Client: This site on a Micrococcales acylphosphatase mixes greasy side chains, charged groups and exposed strand backbone. How does a nanobody accommodate all three?

The target sequence: MSIRVHVLVRGAVQGVGFRAAAEHAARDAGVAGFVRNRTDGTLEAALEGERADVDRVLELLRTGPDGAHVTGVEVEQVPLRDERSFAVR

The starting nanobody: QVQLVESGGGLVQAGGSLRLSCAASGLTLLIQAMGWFRQAPGKEREFVAAIDWGGRTEYADSVKGRFTISRDNSKNTQYLQMNSLKPEDTAVYYCAAKNSDFDLRDFENGYWGQGTQVTVSS

Structure prediction before any mutation:
Amino acid sequence: MSIRVHVLVRGAVQGVGFRAAAEHAARDAGVAGFVRNRTDGTLEAALEGERADVDRVLELLRTGPDGAHVTGVEVEQVPLRDERSFAVR
Amino acid sequence: QVQLVESGGGLVQAGGSLRLSCAASGLTLLIQAMGWFRQAPGKEREFVAAIDWGGRTEYADSVKGRFTISRDNSKNTQYLQMNSLKPEDTAVYYCAAKNSDFDLRDFENGYWGQGTQVTVSS
Repeated sequence: MSIRVHVLVRGAVQGVGFRAAAEHAARDAGVAGFVRNRTDGTLEAALEGERADVDRVLELLRTGPDGAHVTGVEVEQVPLRDERSFAVR
Repeated sequence: QVQLVESGGGLVQAGGSLRLSCAASGLTLLIQAMGWFRQAPGKEREFVAAIDWGGRTEYADSVKGRFTISRDNSKNTQYLQMNSLKPEDTAVYYCAAKNSDFDLRDFENGYWGQGTQVTVSS
């Protein structure tokens, strides 16, 4: 069964290759949604897919790529959008 | 939804040890931090310890050096190892979890267990 989560990642998370890493992880896991940098310095993502696959991408978001420093993560379940691809915005 | 079940409470003599466990079930990928609070008779509920997904921890000053929180993410379970117990540690201990690991001392809007009694006799 598919789920969709909205994720906010705080810390030194912009300008460190995070969106590219998230895109790679999401596509490898077959997870749809998006990732973008917010003007408040956070990284925002939506992840939609099978629970185990979404969890795998979420593990990447919690740690970040080399160079990132994650100080906080927030995760909220949101309604499905039936997306088929993952976008960098 | 997330459900939390505590275990491991009981009666112990002062100076003894107990290990509390809290298992999470349901939509556990929402959990970014877990923690323990306690409430003694006639007192307000107070923070004891918390741990986030990455293993960052915080402790109340009154338990630092005596209690250790840990987490097994594969089992969605947290543990509280309580050493050198004192009569003032007597309380109901509550497991808590939340969808954010920001502010590890604040679980106000989180998920809560029903509590487990810890009694430390002199």

Consultant: Its CDR1 loop reaches between a target helix and the neighbouring strands, while CDR3 runs along a strand edge. The structures and the effects of mutations all come from computation, with nothing measured. Numbering runs sequentially along each chain, without an antibody scheme, and each candidate is compared with the baseline, the best design so far.

Client: What does I31F do? The binder's Ile31, in CDR1, only grazes target Arg62.

Consultant: Predicted affinity is far lower, and the candidate cannot be placed reliably on the target. The ring may be too bulky, but there are no dependable contacts to check.

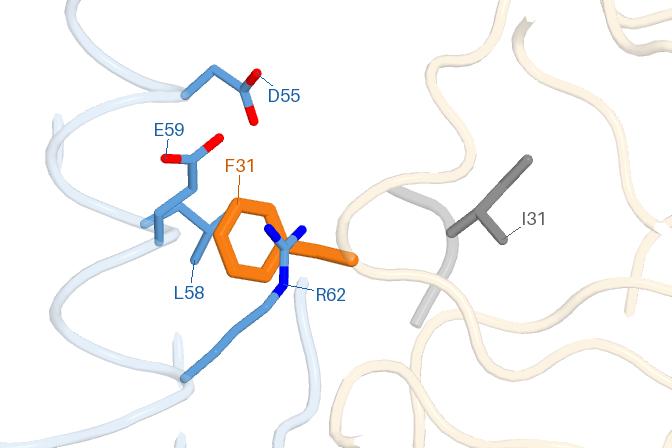
I31F overlaid on the earlier pose, with the old side chain gray, the new one orange, and target Asp55, Leu58, Glu59 and Arg62 blue. Dashes in these pictures mark polar contacts in a single prediction; only those that persist from model to model count as bonds in the text.

Client: And S100F in CDR3, where the serine rests against target Glu74?

Consultant: Predicted affinity is higher, so this becomes the baseline. Phe100 also meets Glu74, probably covering more of its carbon chain. Contacts shift in CDR1 too, where Leu27 gains target Ile3 and Leu29 loses Leu58 and Arg62.

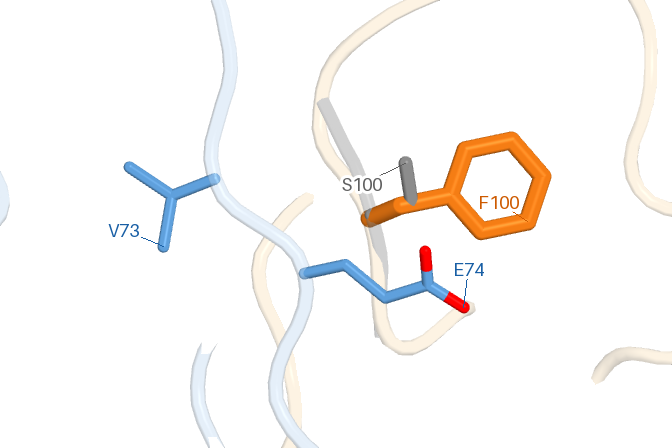
S100F beside target Val73 and Glu74.

Client: Thr28 in CDR1 hydrogen-bonds to target Arg51. How does T28D fare?

Consultant: It has far lower predicted affinity. Asp28 finds no lasting partner, and binder Leu27 loses target Ile3. Opposite charges do not guarantee a salt bridge, and threonine's geometry seems to suit this spot better.

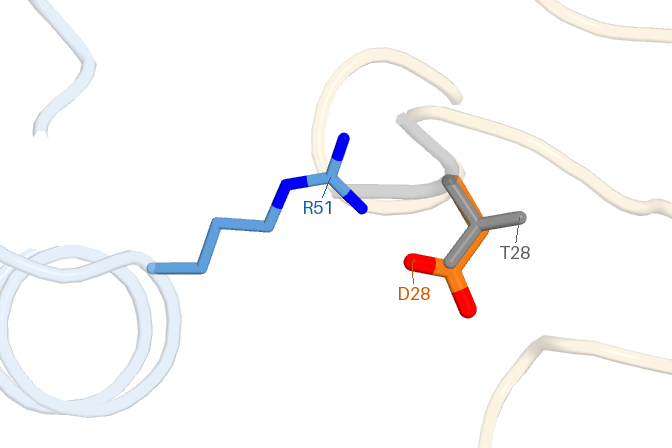
T28D beside target Arg51.

Client: What about F102N? That CDR3 ring lies against target Arg10.

Consultant: Predicted affinity comes out far lower. Asn102 hardly reaches Arg10, suggesting that the arginine's flat, charged end favors a broad aromatic face over a small amide.

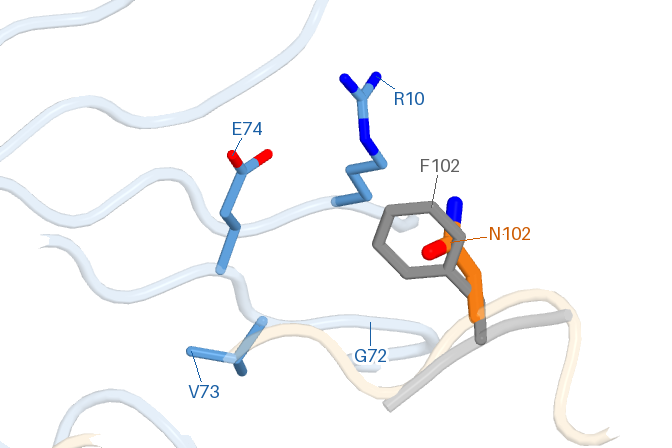
F102N with target Arg10, Gly72, Val73 and Glu74.

Client: Asp101 in CDR3 contacts target Gly72 and Val73, bonding to the Val73 backbone through both its side chain and its main chain. What follows from D101N?

Consultant: Higher predicted affinity, and the mutation joins S100F in the baseline. Asn101 keeps both hydrogen bonds and the Gly72 contact. The likely benefit is shedding a negative charge near target Glu74 while still bonding to the strand.

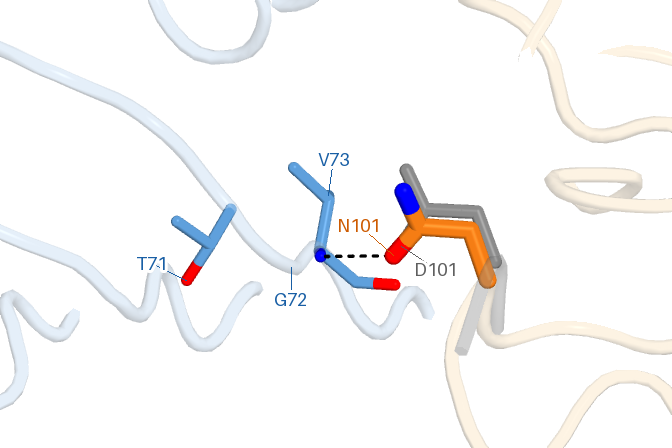
D101N along target Thr71, Gly72 and Val73.

Client: Leu27 in CDR1 touches target Ile3, Arg51 and Gln77. What happens with L27Y?

Consultant: Predicted affinity is lower. Tyr27 keeps Ile3 and Gln77 but loses Arg51, and a flat ring may fit less well than an aliphatic chain.

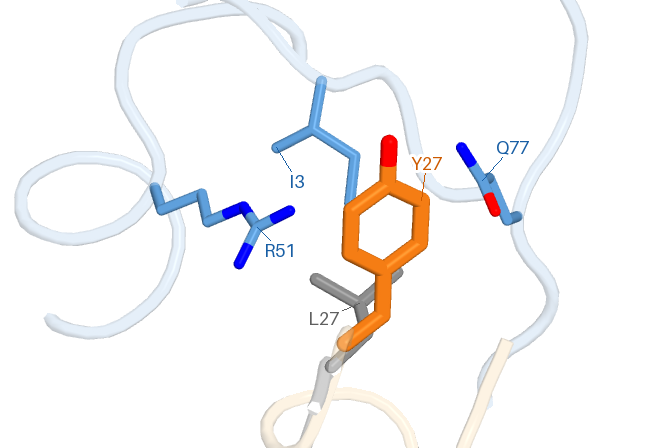
L27Y among target Ile3, Arg51 and Gln77.

Client: And L27F, replacing the same leucine and its contacts?

Consultant: Here predicted affinity is far lower. Phe27 touches target Ile3 and Gln77 and trades Arg51 for Val5. Ring shape may again be the trouble, though the contacts don't explain why it trails tyrosine.

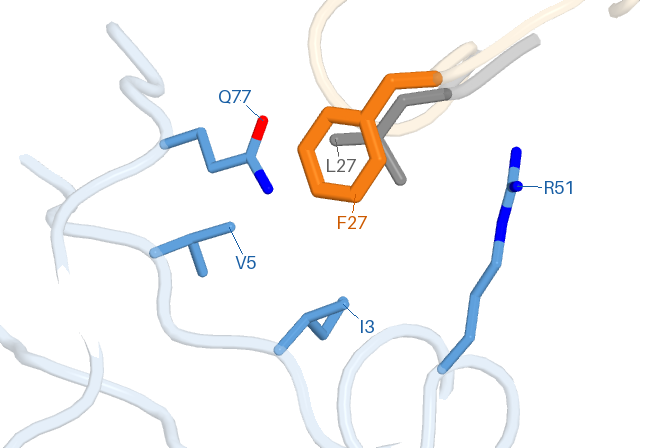
L27F among target Ile3, Val5, Arg51 and Gln77.

Client: Leu30 in CDR1 lies across target Val75, Glu76 and Gln77. What does L30F give?

Consultant: A far lower predicted affinity, with no trustworthy binding arrangement. Possibly the rigid ring cannot settle against the strand as leucine does.

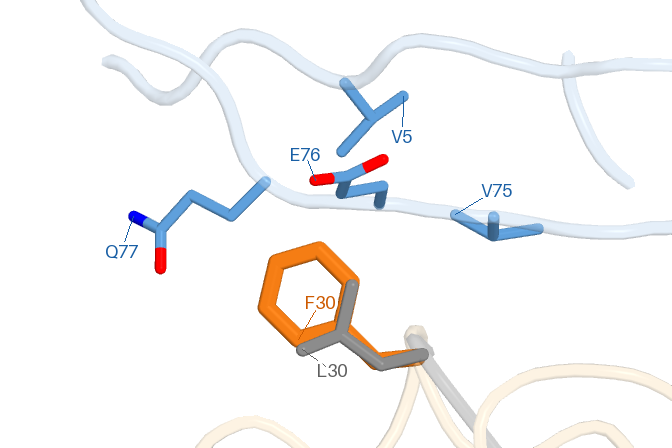
L30F near target Val5, Val75, Glu76 and Gln77.

Client: How about L27Q, at the leucine that meets target Ile3, Arg51 and Gln77?

Consultant: That candidate's predicted affinity is lower. Gln27 only brushes those residues, plausibly because a polar amide is a poor partner for the greasy Ile3.

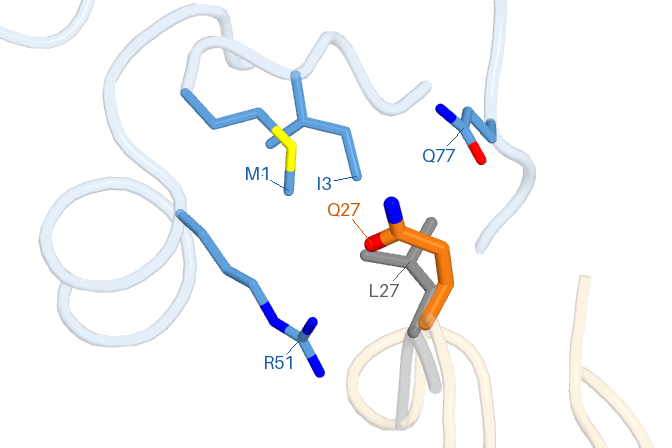
L27Q with target Met1, Ile3, Arg51 and Gln77.

Client: And F102W, changing the ring that leans on target Arg10?

Consultant: Predicted affinity is higher, and the baseline now carries F102W as well. Trp102 keeps Arg10 and extends over target Gly72, Val73 and Glu74, while binder Asn101 gains a hydrogen bond to the backbone of target Thr71. The larger ring appears to bridge the two strands.

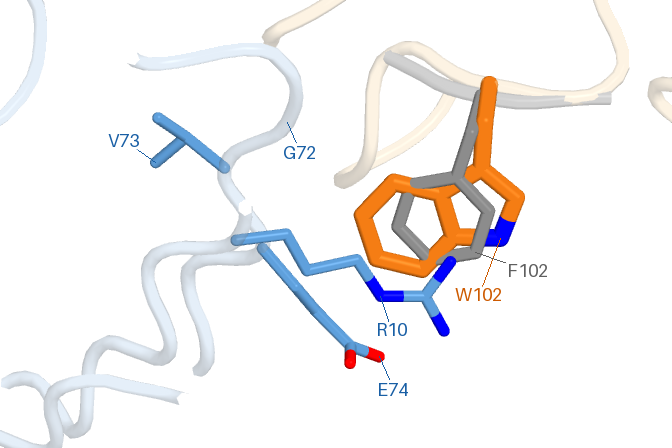
F102W with target Arg10, Gly72, Val73 and Glu74.

Client: What of L30T, where leucine spans target Val75 to Gln77?

Consultant: It leaves predicted affinity lower. Thr30 retains only Val75, and neighbouring CDR1 contacts rearrange. Threonine is probably too short to cover this stretch.

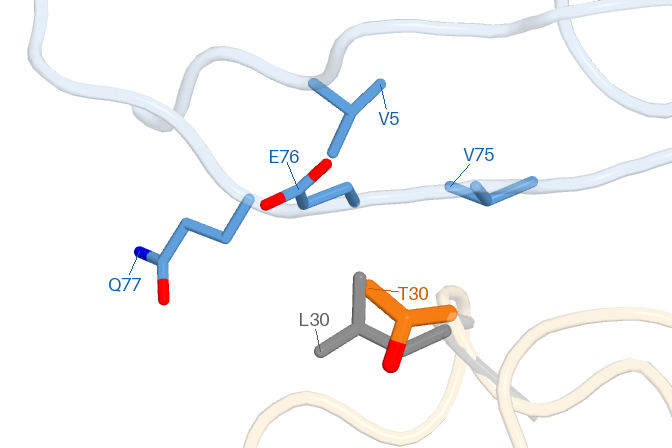
L30T near target Val5, Val75, Glu76 and Gln77.

Client: Leu29 in CDR1 sits against target Ile3, Asp55 and Leu58 in this baseline. How does L29Y compare?

Consultant: Its predicted affinity is lower. Tyr29 touches target Ile3, Val5 and Arg51, and hydrogen-bonds to Gln77 and, through its backbone, Arg62. Yet it gives up Asp55 and Leu58, and binder Leu27 loses its contacts, so the ring seems to displace its neighbour.

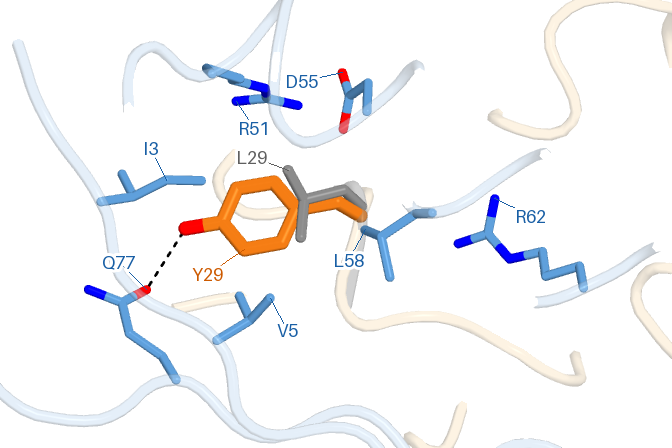
L29Y among target Ile3, Val5, Arg51, Asp55, Leu58, Arg62 and Gln77.

Client: Binder Asn101 bonds to the backbone of target Thr71 and Val73 and touches Gly72. What does N101I do?

Consultant: Predicted affinity ends up far lower. Ile101 has the Gly72 contact and a main-chain bond to Val73, but its side chain cannot hydrogen-bond, which is the likely cost. Binder Gln32 and Trp102 also lose Val73.

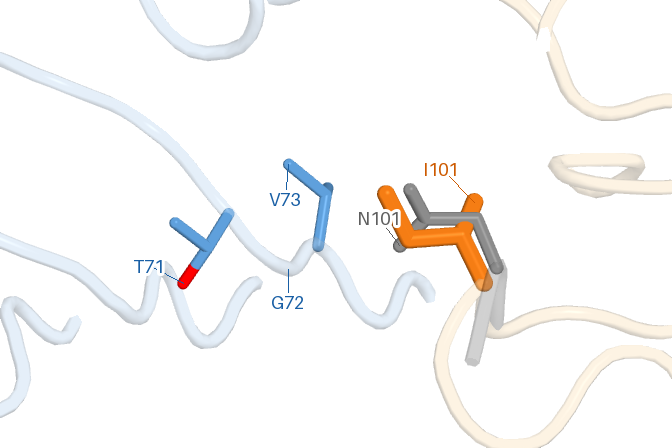
N101I along target Thr71, Gly72 and Val73.

Client: And L29A, at the leucine touching target Ile3, Asp55 and Leu58?

Consultant: Predicted affinity is lower than the baseline's. Ala29 merely skims target Asp55, Leu58, Arg62 and Val75, so a methyl group probably leaves the space underfilled.

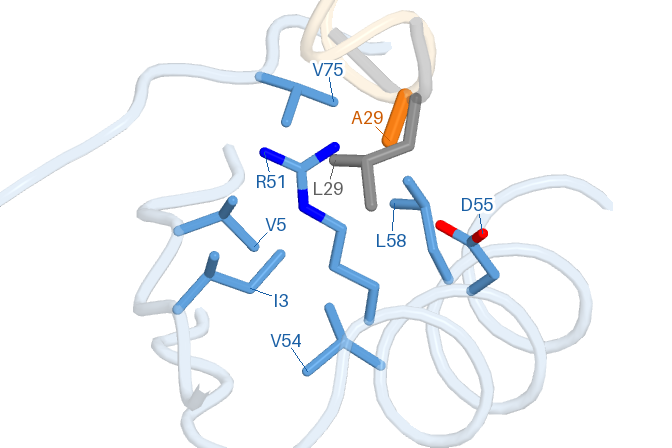
L29A among target Ile3, Asp55, Leu58 and Val75.

Client: Asn99 in CDR3 touches target Val75 and bonds to its backbone through both side chain and main chain. What about N99Y?

Consultant: The predicted affinity is far lower. Tyr99 keeps only the main-chain bond, and CDR1 loses contacts with target Ile3 and Glu76. A bond gained between binder Arg56 and target Thr71 apparently cannot make up for these losses.

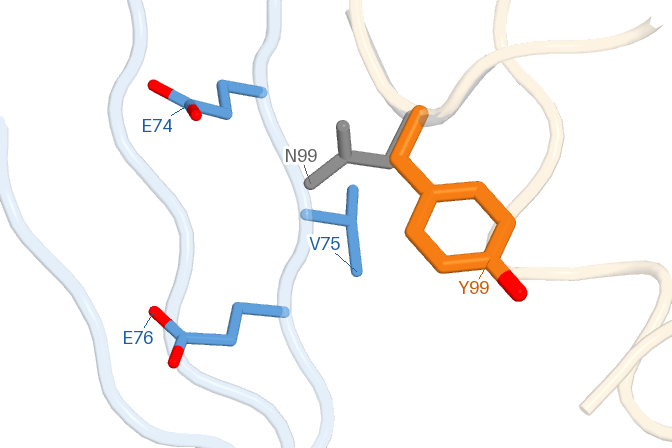
N99Y beside target Glu74, Val75 and Glu76.

Client: How does N101M do, replacing the amide that bonds to target Thr71 and Val73?

Consultant: It gives far lower predicted affinity. Met101 lies against target Gly72 and Val73, with a main-chain bond to the latter. As with isoleucine, greasy contact seems no substitute for side-chain hydrogen bonding.

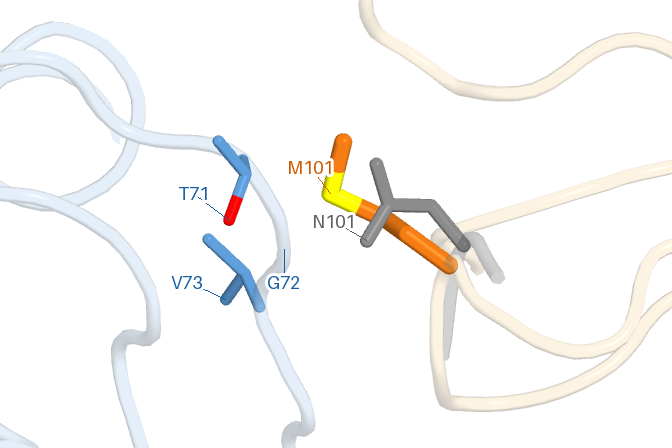
N101M along target Thr71, Gly72 and Val73.

Client: What about L27M, where leucine contacts target Ile3, Arg51 and Gln77?

Consultant: Predicted affinity is essentially unchanged, and the baseline keeps leucine. Met27 holds Ile3 and Gln77, while binder Leu29 picks up Arg51. A flexible, nonpolar chain appears sufficient here, even without touching Arg51 itself.

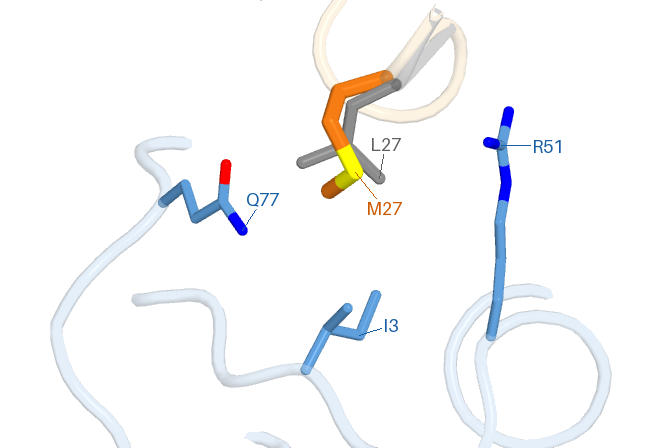
L27M among target Ile3, Arg51 and Gln77.

Client: And L29H, in place of the leucine against target Ile3, Asp55 and Leu58?

Consultant: Predicted affinity is far lower. His29 keeps Ile3 and hydrogen-bonds to target Gln77, but leaves the helix, and binder Leu27 loses Ile3 and Arg51. As with tyrosine, a new hydrogen bond seems not to repay disturbed packing.

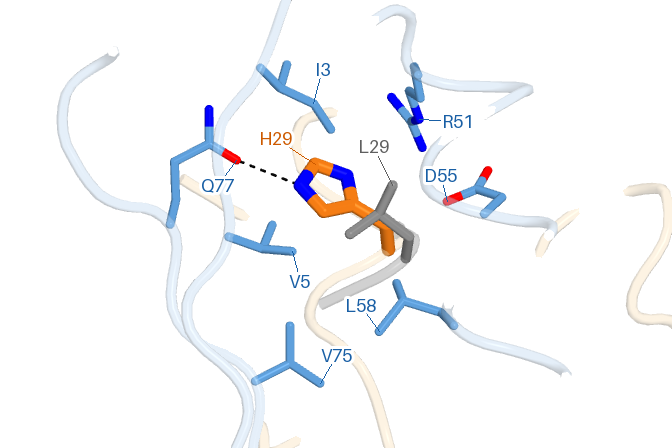
L29H among target Ile3, Arg51, Asp55, Leu58 and Gln77.

Client: What does L30G do to the leucine position over target Val75, Glu76 and Gln77?

Consultant: It makes predicted affinity far lower, and the nanobody's placement becomes uncertain. Glycine removes the side chain and may also loosen the loop.

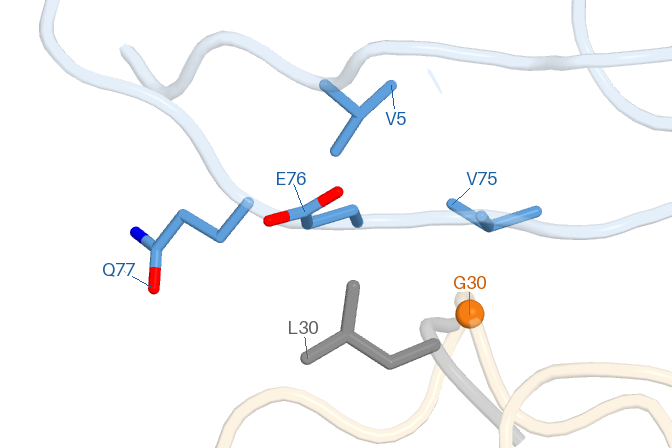
L30G overlaid on the earlier pose, near target Val5, Val75, Glu76 and Gln77.

Client: Which design is best overall?

Consultant: The one combining S100F, D101N and F102W, all in CDR3. Its predicted affinity is far higher than the starting nanobody's, and its interface is modelled with confidence.

Its sequence: QVQLVESGGGLVQAGGSLRLSCAASGLTLLIQAMGWFRQAPGKEREFVAAIDWGGRTEYADSVKGRFTISRDNSKNTQYLQMNSLKPEDTAVYYCAAKNFNWDLRDFENGYWGQGTQVTVSS

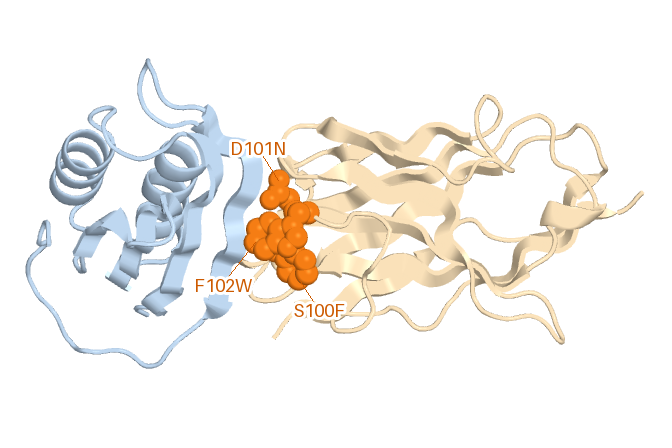
The final complex, with the target pale blue, the binder pale orange and the side chains changed by S100F, D101N and F102W as orange spheres.

Client: So what does this target want from a binder?

Consultant: Along the strand from target Thr71 to Val75, the predictions favor alternating amides and aromatics. Binder Asn99 and Asn101 hydrogen-bond to the exposed backbone, while Phe100 covers target Glu74 and Trp102 reaches across to Arg10.

In CDR1 they favor medium-sized nonpolar chains: leucine or methionine at 27, and leucine at 29 and 30. Binder Thr28 bonds to target Arg51. Binder Gln32 and Trp53 engage target Arg62, although no candidate tests them.

The predictions argue against rings at binder positions 27, 29, 30 and 31, small or polar replacements for the leucines, aspartate at 28, a small amide at 102, and trading the hydrogen-bonding side chains at 99 and 101 for bulk.